# Designing a minibinder against a Nocardioides histidine kinase domain protein

Target sequence: MDDDLQADSSGWDLLHTVLGELALPMAVMDDSCRLVHVSPALACLADTRFEPIPSDQVPAYFNLHNASGTRLLEPSELTLVRACAGESVQDSYVTVKPKGGPVRLLRCTAAPLRTAAGGIRGALLVATDATDEQPIVSLPPELRRQRLDALQHELRTPLTALLGHAELLQDHGDALPRELRESLACMTRASDRLRRALDSVSAMLDGRDQRD

Starting binder: MLADIFELMRALYKFIKATGNKELRLIAKRLFRSLFEIFKIFLRNFLRISEEEREILDKFIEKASKFADDPENLDLGVTEEEFEKIKKILKRR

Backbone model:
């Protein structure tokens, strides 16, 4: 027991060095399920300064919710806690709600850290910001609002270009096959409806924020 | 809406290949590019897909990008079989 702890000292130092260099969102728990390291990239995503804390404090400290954002996680649901128990977890989703930053959906993968003898020394987690991987209807309300605002901005330029190019093509209508003319007219109407819908959503989101 | 965008892109491609009118071809190609940008945005935000389906769509996106980025490129490189596969994916909503 004591020899294993001494032999692992340089391994922990190397791991902490690697976590600092890779600029990846990572976290480490020890074999007592204490969070002992959070990489700068993960701390940035969570908008939280790191300090070593036991696993039962982690959900509240980082404001970690289930994937749908409807409730705070229990400590036993933490991907790192599951990995400390020996489970290799792939693609587990959590919603983090930072005090000073946007709500994010994280995709987490974690695995046990094992000694040469095969015993569990702790666990390593890697996270990815998966906010844009999920459809809007699957997101919690805060993420849905953020996504809709971004979507309105992203769509404005290509919608303007679409309507402009469609008009130019329609001006030469006699030279177009009938099927293409019909499809183009349908798309122009759909694009106008979409633009109006996006403008309406943007106005509603701005009004909601102001009225609250 | 996503399937409708895709079908118009398909129809524009058929017109781009078939037309001898250079002016109309350039306009149609620019319209294809605008639709393609909107298609990518909608695909990312609204379609729930498997990893296998994502691989199919990623290959299409790569081909469509090369086609759209080069005004002189008239070959999308997508077969009718591939168009039908993607159509099925988009209709599953």
């Amino acid at each position: 027991m004591d020899d294993d702890l001494q032999a692992d000292s340089s391994g922990w130092d190397l791991l902490h060095t690697v976590l600092g260099e890779l600029a990846l969102p990572m976290a480490v728990m020890d074999d007592s399920c204490r969070l002992v390291h959070v990489s700068p990239a993960l701390a940035c995503l969570a908008d939280t300064r790191f300090e070593p804390i036991p696993s039962d404090q982690v959900p509240a400290y980082f404001n970690l919710h289930n994937a749908s954002g409807t409730r705070l996680l229990e400590p036993s649901e933490l991907t790192l806690v599951r990995a400390c128990a020996g489970e290799s977890v792939q693609d587990s989703y959590v919603t983090v709600k930072p005090k000073g930053g946007p709500v994010r959906l994280l995709r987490c993968t974690a695995a046990p850290l094992r000694t040469a003898a095969g015993g569990i020394r702790g666990a390593l987690l890697v996270a990815t910001d998966a906010t844009d991987e999920q459809p809007i209807v699957s997101l919690p309300p805060e993420l849905r609002r953020q996504r809709l605002d971004a979507l309105q901005h992203e769509l404005r330029t290509p919608l303007t270009a679409l309507l402009g190019h469609a008009e130019l093509l329609q001006d030469h209508g006699d030279a177009l096959p009938r099927e293409l003319r019909e499809s183009l007219a349908c798309m122009t109407r759909a694009s106008d409806r979409l633009r109006r819908a996006l403008d309406s959503v943007s106005a509603m989101l701005d009004g909601r924020d102001q009225r609250d | 809406m996503l399937a409708d965008i895709f079908e118009l892109m398909r129809a524009l491609y058929k017109f781009i290949k078939a037309t001898g009118n250079k002016e109309l071809r350039l306009i149609a190609k620019r319209l294809f590019r605008s639709l393609f940008e909107i298609f990518k945005i909608f695909l990312r935000n609204f379609l729930r897909i498997s990893e296998e389906e994502r691989e199919i769509l990623d290959k299409f996106i790569e081909k469509a990008s090369k086609f759209a980025d080069d005004p002189e490129n008239l070959d999308l490189g997508v077969t009718e079989e591939e168009f039908e596969k993607i159509k099925k994916i988009l209709k599953r909503r």

The target was a Nocardioides protein containing a signal transduction histidine kinase dimerisation/phosphoacceptor domain, and the binder was a helical protein of 93 residues. All structures and effects on binding described here were computed, not measured.

The site was a largely hydrophobic surface formed by two target helices, one bearing L151, L155, L162 and H165, the other L180, M187 and L194. The binder's second helix lay mainly along the former and its first helix along the latter. At one end, binder residues 44 to 48 met target P135, I136, S138, R147 and E154. Throughout, residues numbered above 100 belong to the target and the rest to the binder.

Each variant was made from the working design, the best so far, and its mutations were carried forward only if it improved on that design.

## 1. I38V/R48S

For the I38V/R48S variant, predicted affinity stayed about level with the starting design. The shorter valine still touched target L155 and P158 but no longer reached L159 or L162. Serine gave up the hydrogen bond from R48 to target S138 and only grazed P135. These contacts appeared to be dispensable.

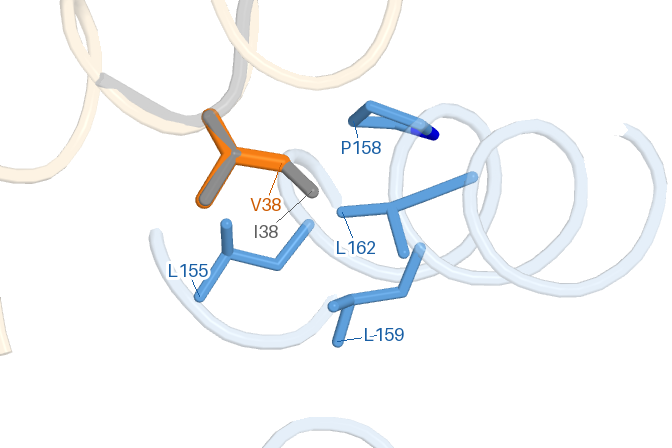
I38V beside target L155, P158, L159 and L162, with the old side chain in gray, the new one in orange and target residues in blue. These views use one predicted model apiece and draw its polar contacts as dashes; the description keeps to bonds found in a majority of the models.

## 2. L12V/R44F

L12V/R44F produced essentially unaltered binding in the prediction. Binder residue 12 moved from target L180 to M187 as contacts shifted along the first helix. Phenylalanine could not keep the salt bridge between R44 and target E154, which suggested that this ion pair contributed little.

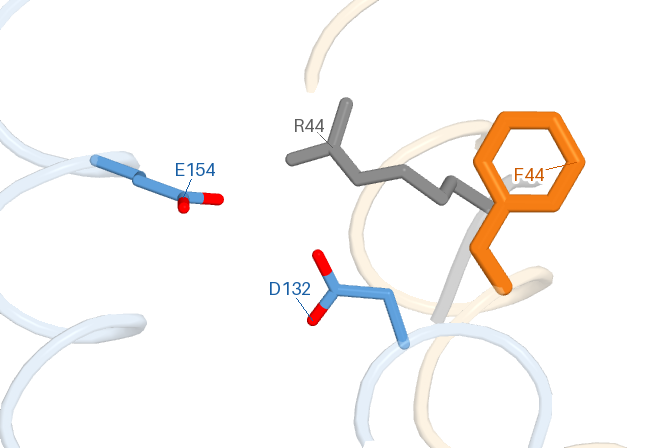
R44F with target D132 and E154.

## 3. R30I/I41V

With R30I/I41V, the binder was expected to bind less readily. Isoleucine still lay against target H165, but the hydrogen bond from binder S34 to that histidine disappeared. V41 kept target L155 and exchanged E154 for L151. Both new side chains were shorter and branched at the beta carbon, and either could have disturbed the fit.

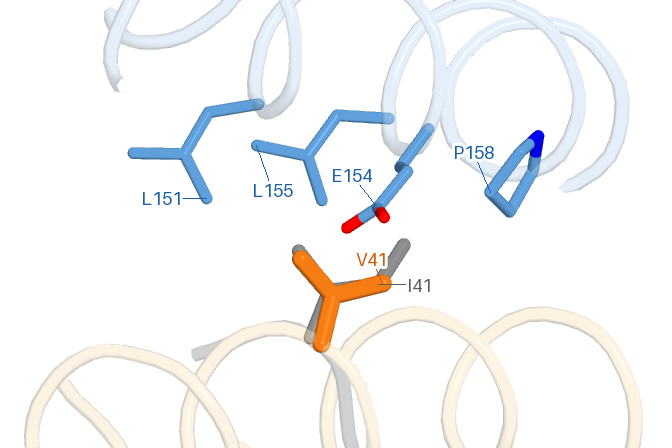
I41V with target L151, E154, L155 and P158.

## 4. L24F/L35Y

Relative to the working design, L24F/L35Y weakened the modelled association. F24 added target A175 to its contact with H172. Y35 retained target L162 and M187 and formed hydrogen bonds to S191 and the M187 backbone, while binder S34 lost A161. The new bonds may not have repaid the cost of fitting a large, polar-tipped ring into a hydrophobic space.

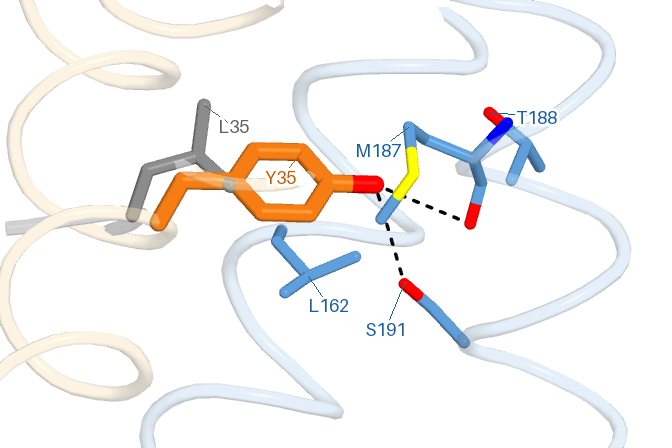
L35Y with target L162, M187, T188 and S191.

## 5. L31M/F42L

The binder bearing L31M/F42L was predicted to outperform the working design, and replaced it. M31 touched the same target residues as leucine had: L162, H165 and A166. L42 kept target L155 and traded L194 for L198. In the binder's first helix and the residue preceding it, I5 gained L194, and M1 left A190 for A197 and L198. A flexible methionine and a smaller residue at 42 may have let the helices settle together more closely, although their contributions could not be separated.

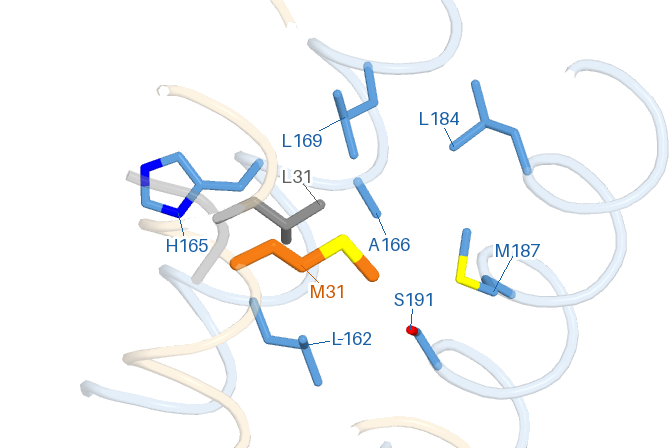
L31M with target L162, H165, A166, L169, L184, M187 and S191.

## 6. L35Y/R44K

For the L35Y/R44K variant, predicted affinity fell sharply. Y35 again hydrogen-bonded to target S191 and the M187 backbone, while K44 left E154 for D132. Binder M1, I5 and A11 lost target L198, L194 and M187, respectively. Since the salt bridge had been given up harmlessly in variant 2, tyrosine was the likelier cause, perhaps by wedging the first helix away.

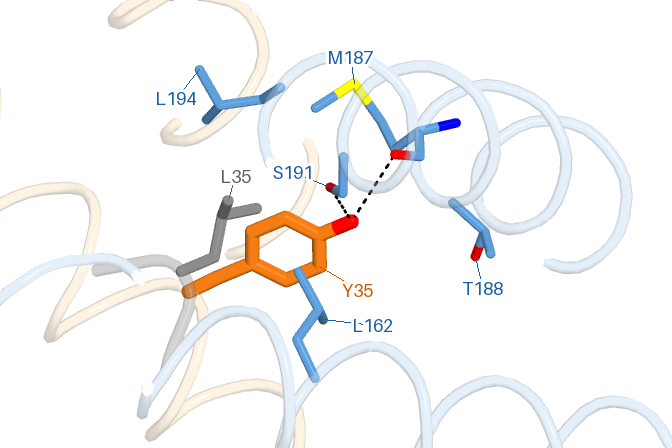
L35Y with target L162, M187, T188, S191 and L194.

## 7. A11M/E37K

A11M/E37K left computed binding much as it was. Methionine reached target C186 as well as M187, and lysine rested on P158, which glutamate had only brushed. Extra contact at these apparently peripheral positions brought no evident benefit.

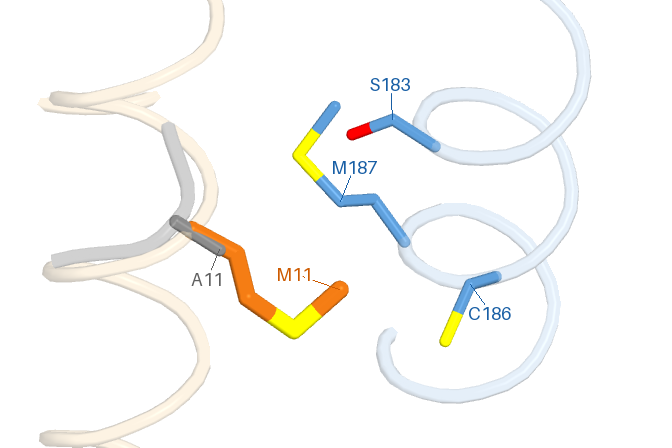
A11M with target S183, C186 and M187.

## 8. L35R/I38F

Carrying L35R/I38F, the binder was predicted to bind far less readily. Its placement was too uncertain for new contacts to be assigned. L35 had rested on target L162, and I38 on L155, P158, L159 and L162. Burying a charge or forcing a rigid ring into this hydrophobic center could each have been disruptive.

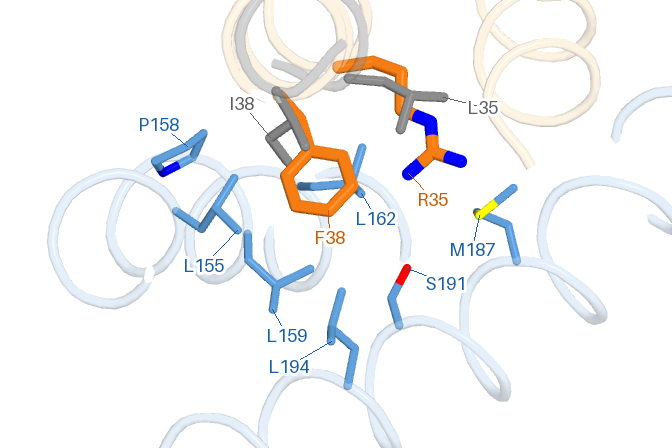
I38F and L35R with target L155, P158, L159, L162, M187, S191 and L194.

## 9. S34A/N45S

S34A/N45S did not appreciably alter the modelled association. Alanine lay on target A161 and L162 just as serine had. S45 preserved the hydrogen bond to target R147 and the backbone hydrogen bond with I136, and also touched L151. Small side chains seemed sufficient at both positions.

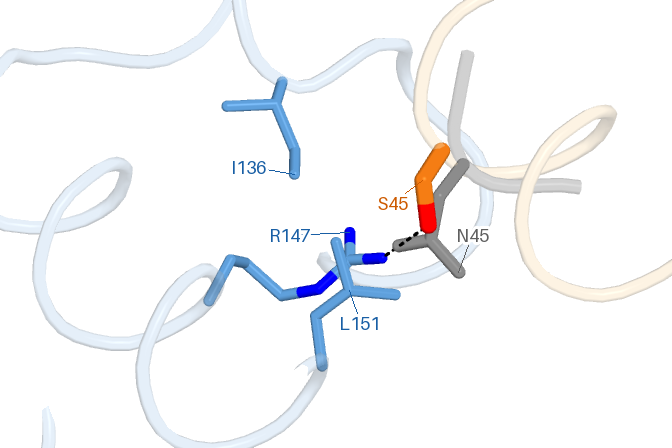
N45S with target I136, R147 and L151.

## 10. R44S/N45Y

The binder bearing R44S/N45Y performed like the working design in the prediction. S44 lost the salt bridge to target E154. Y45 hydrogen-bonded to that glutamate instead of R147 and lay against R147 and L151, possibly offsetting the loss. Its backbone bond with target I136 persisted.

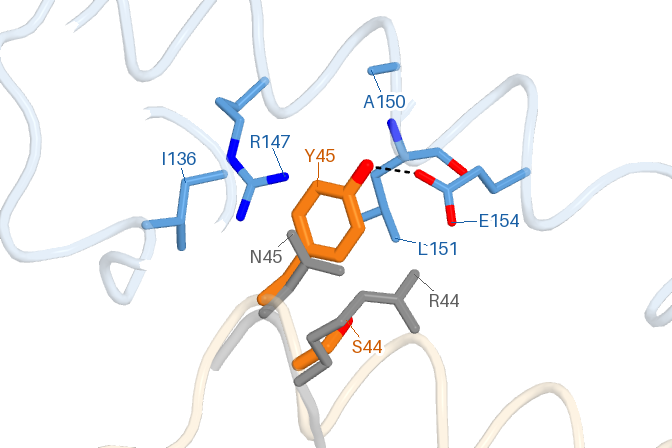
N45Y and R44S with target I136, R147, A150, L151 and E154.

## 11. E37Y/R48W

For the E37Y/R48W variant, predicted affinity fell. Y37, like glutamate, scarcely reached target P158, while W48 added V137 to the existing contact with P135. At the opposite end, binder M1 lost target A197 and L198, and L8 lost A190. The bulky rings may have shifted the binder, but their local contacts did not explain the decline.

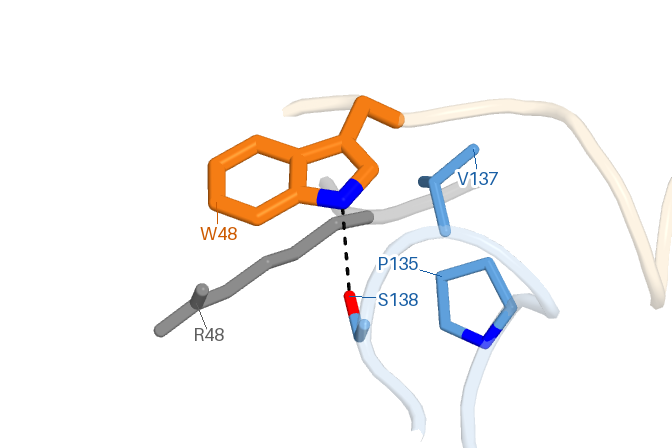
R48W with target P135, V137 and S138.

## 12. R30N/F46Y

R30N/F46Y produced much weaker computed binding. N30 still touched target H165, and Y46 still touched I136 and L151, but binder M1 and L8 lost the same contacts as in variant 11. A hydroxyl among hydrophobic side chains could have been costly at 46. However, this was also another unfavorable variant lacking R30.

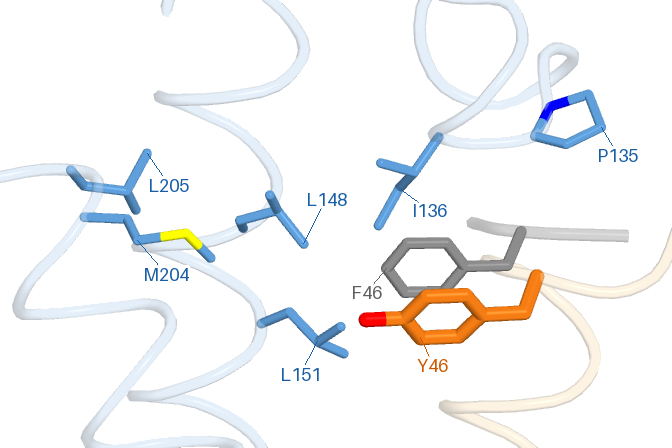
F46Y with target P135, I136, L148, L151, M204 and L205.

## 13. M1F/R30Y

With M1F/R30Y, the binder was expected to bind less readily. F1 kept target L194 but turned from A197 and L198 toward M187 and A190. Y30 stayed on target H165, while binder A11 lost M187 and A28 lost L169. Isoleucine, asparagine and tyrosine had now all accompanied declines at position 30. This suggested a preference for arginine, though none had been tested alone.

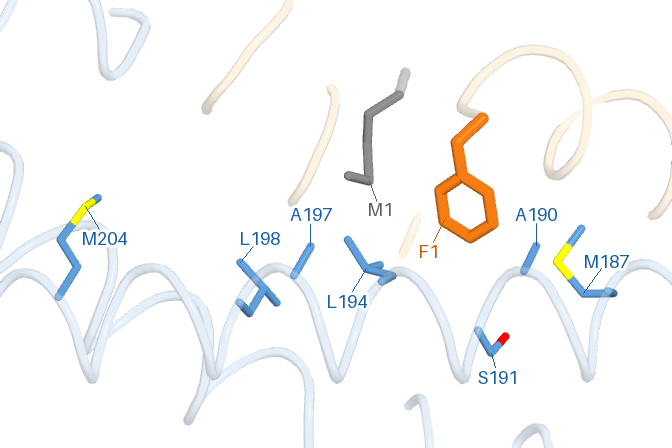
M1F with target M187, A190, S191, L194, A197, L198 and M204.

## 14. F15M/N45F

Relative to the working design, F15M/N45F greatly weakened the modelled association. F15 had spanned target L176, L180 and M187, whereas methionine reached only L180, and binder M1, I5 and A11 also lost contacts. F45 kept the backbone bond with target I136 and lay on R147, A150 and L151, but its side chain could not hydrogen-bond as asparagine, serine and tyrosine had. Either the reduced packing at 15 or the missing polar group at 45 could have been responsible.

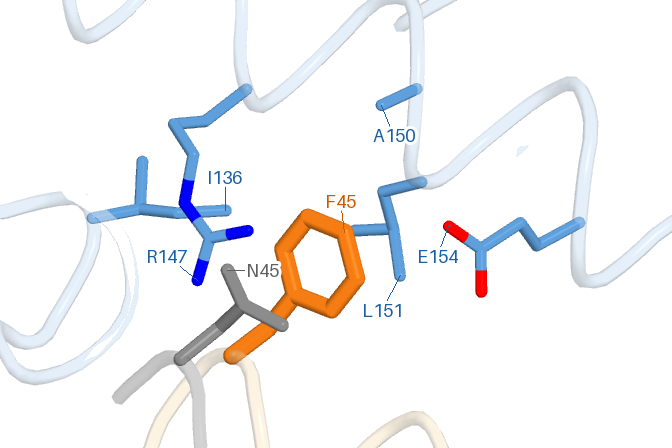
N45F with target I136, R147, A150, L151 and E154.

## 15. S34A/E51K

The binder bearing S34A/E51K was predicted to perform like the working design. Alanine again preserved the contacts with target A161 and L162. Residue 51, in the binder's third helix, had no consistent target contact with either charge.

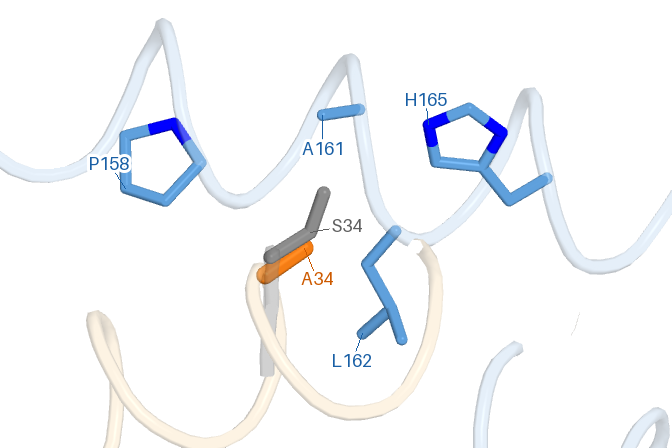
S34A with target P158, A161, L162 and H165.

## 16. L12I/R48F

For the L12I/R48F variant, predicted affinity rose, and it became the working design. I12 stayed on target M187, while F48 covered V137 as well as P135. Binder M31 gained M187, although A11 lost it and I38 lost L162. Phenylalanine plausibly suited the nonpolar proline and valine better than arginine did. Yet tryptophan had reached the same residues in the unfavorable variant 11, so ring size or the accompanying mutations presumably mattered too.

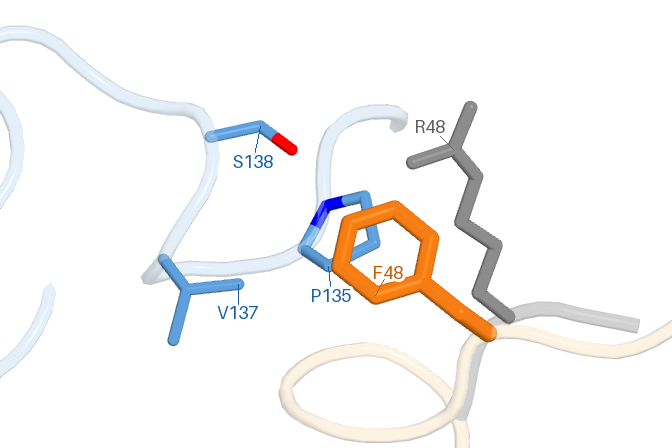
R48F with target P135, V137 and S138.

## 17. I5V/L57I

I5V/L57I produced no clear change in computed binding. Valine maintained the contact with target L194, and binder residue 57 made no lasting contact before or after. Binder I38 regained target L162 and R44 moved away from the like-charged R147, without evident benefit.

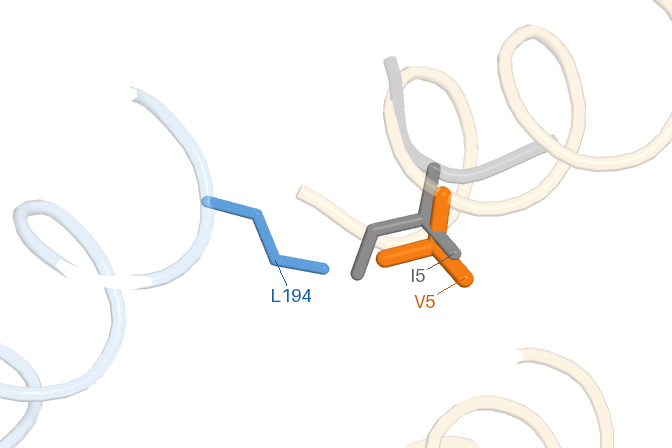
I5V with target L194.

## 18. T19V/R44K

With T19V/R44K, the binder was expected to bind about as before. Residue 19 remained at the fringe of target L176 and L180. K44 lost the salt bridge to target E154 and stayed near R147. The apparent tolerance of lysine here strengthened the inference that L35Y had caused the decline in variant 6.

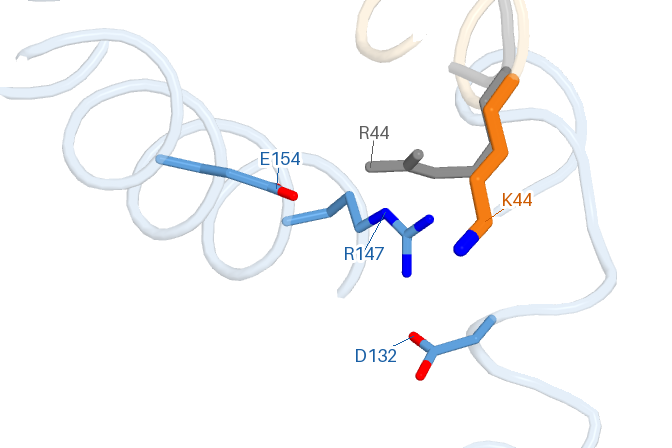
R44K with target D132, R147 and E154.

## The final design and what the target favors

The best design was variant 16, which carried L12I/L31M/F42L/R48F. It was predicted to bind far better than the starting design, with a confidently modelled interface.

Final sequence: MLADIFELMRAIYKFIKATGNKELRLIAKRMFRSLFEIFKILLRNFLFISEEEREILDKFIEKASKFADDPENLDLGVTEEEFEKIKKILKRR

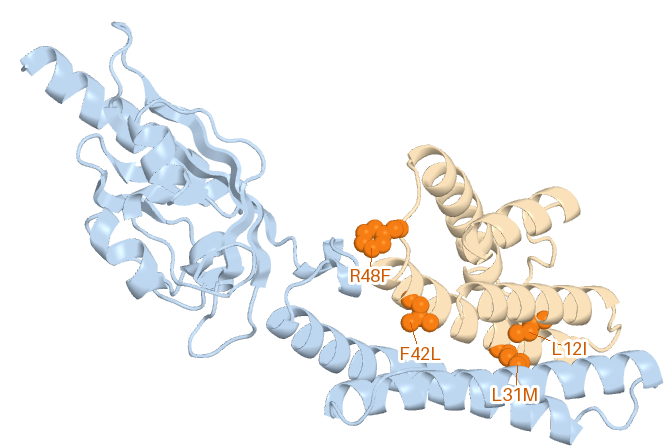
The final complex, with the target in pale blue, the binder in pale orange and the side chains that differ from the start as orange spheres.

The predictions favored a continuous hydrophobic face across both target helices. Binder M31, L35, I38 and L42 formed its center, covering the target from L151 to A166 and reaching M187 and L198. Flexible or moderately sized nonpolar side chains suited this region. M1, I5, L8, I12 and F15 covered the target from L176 to L198, and several of the poorest variants lost contacts here. At the other end, the predictions favored F46 against target I136 and L151, F48 against P135 and V137, and a hydrogen-bonding side chain at 45. They also favored keeping R30 beside target H165, and a small residue sufficed at 34.

The changes to avoid were tyrosine at 35, despite its new hydrogen bonds, and, less certainly, a charge at 35, a ring at 1 or 38, a hydroxyl at 46 or loss of the ring at 15. Because mutations came in pairs, these assignments remained inferences. Overall, predicted binding seemed to depend more on well-fitted nonpolar packing than on added polar bonds or the salt bridge at 44.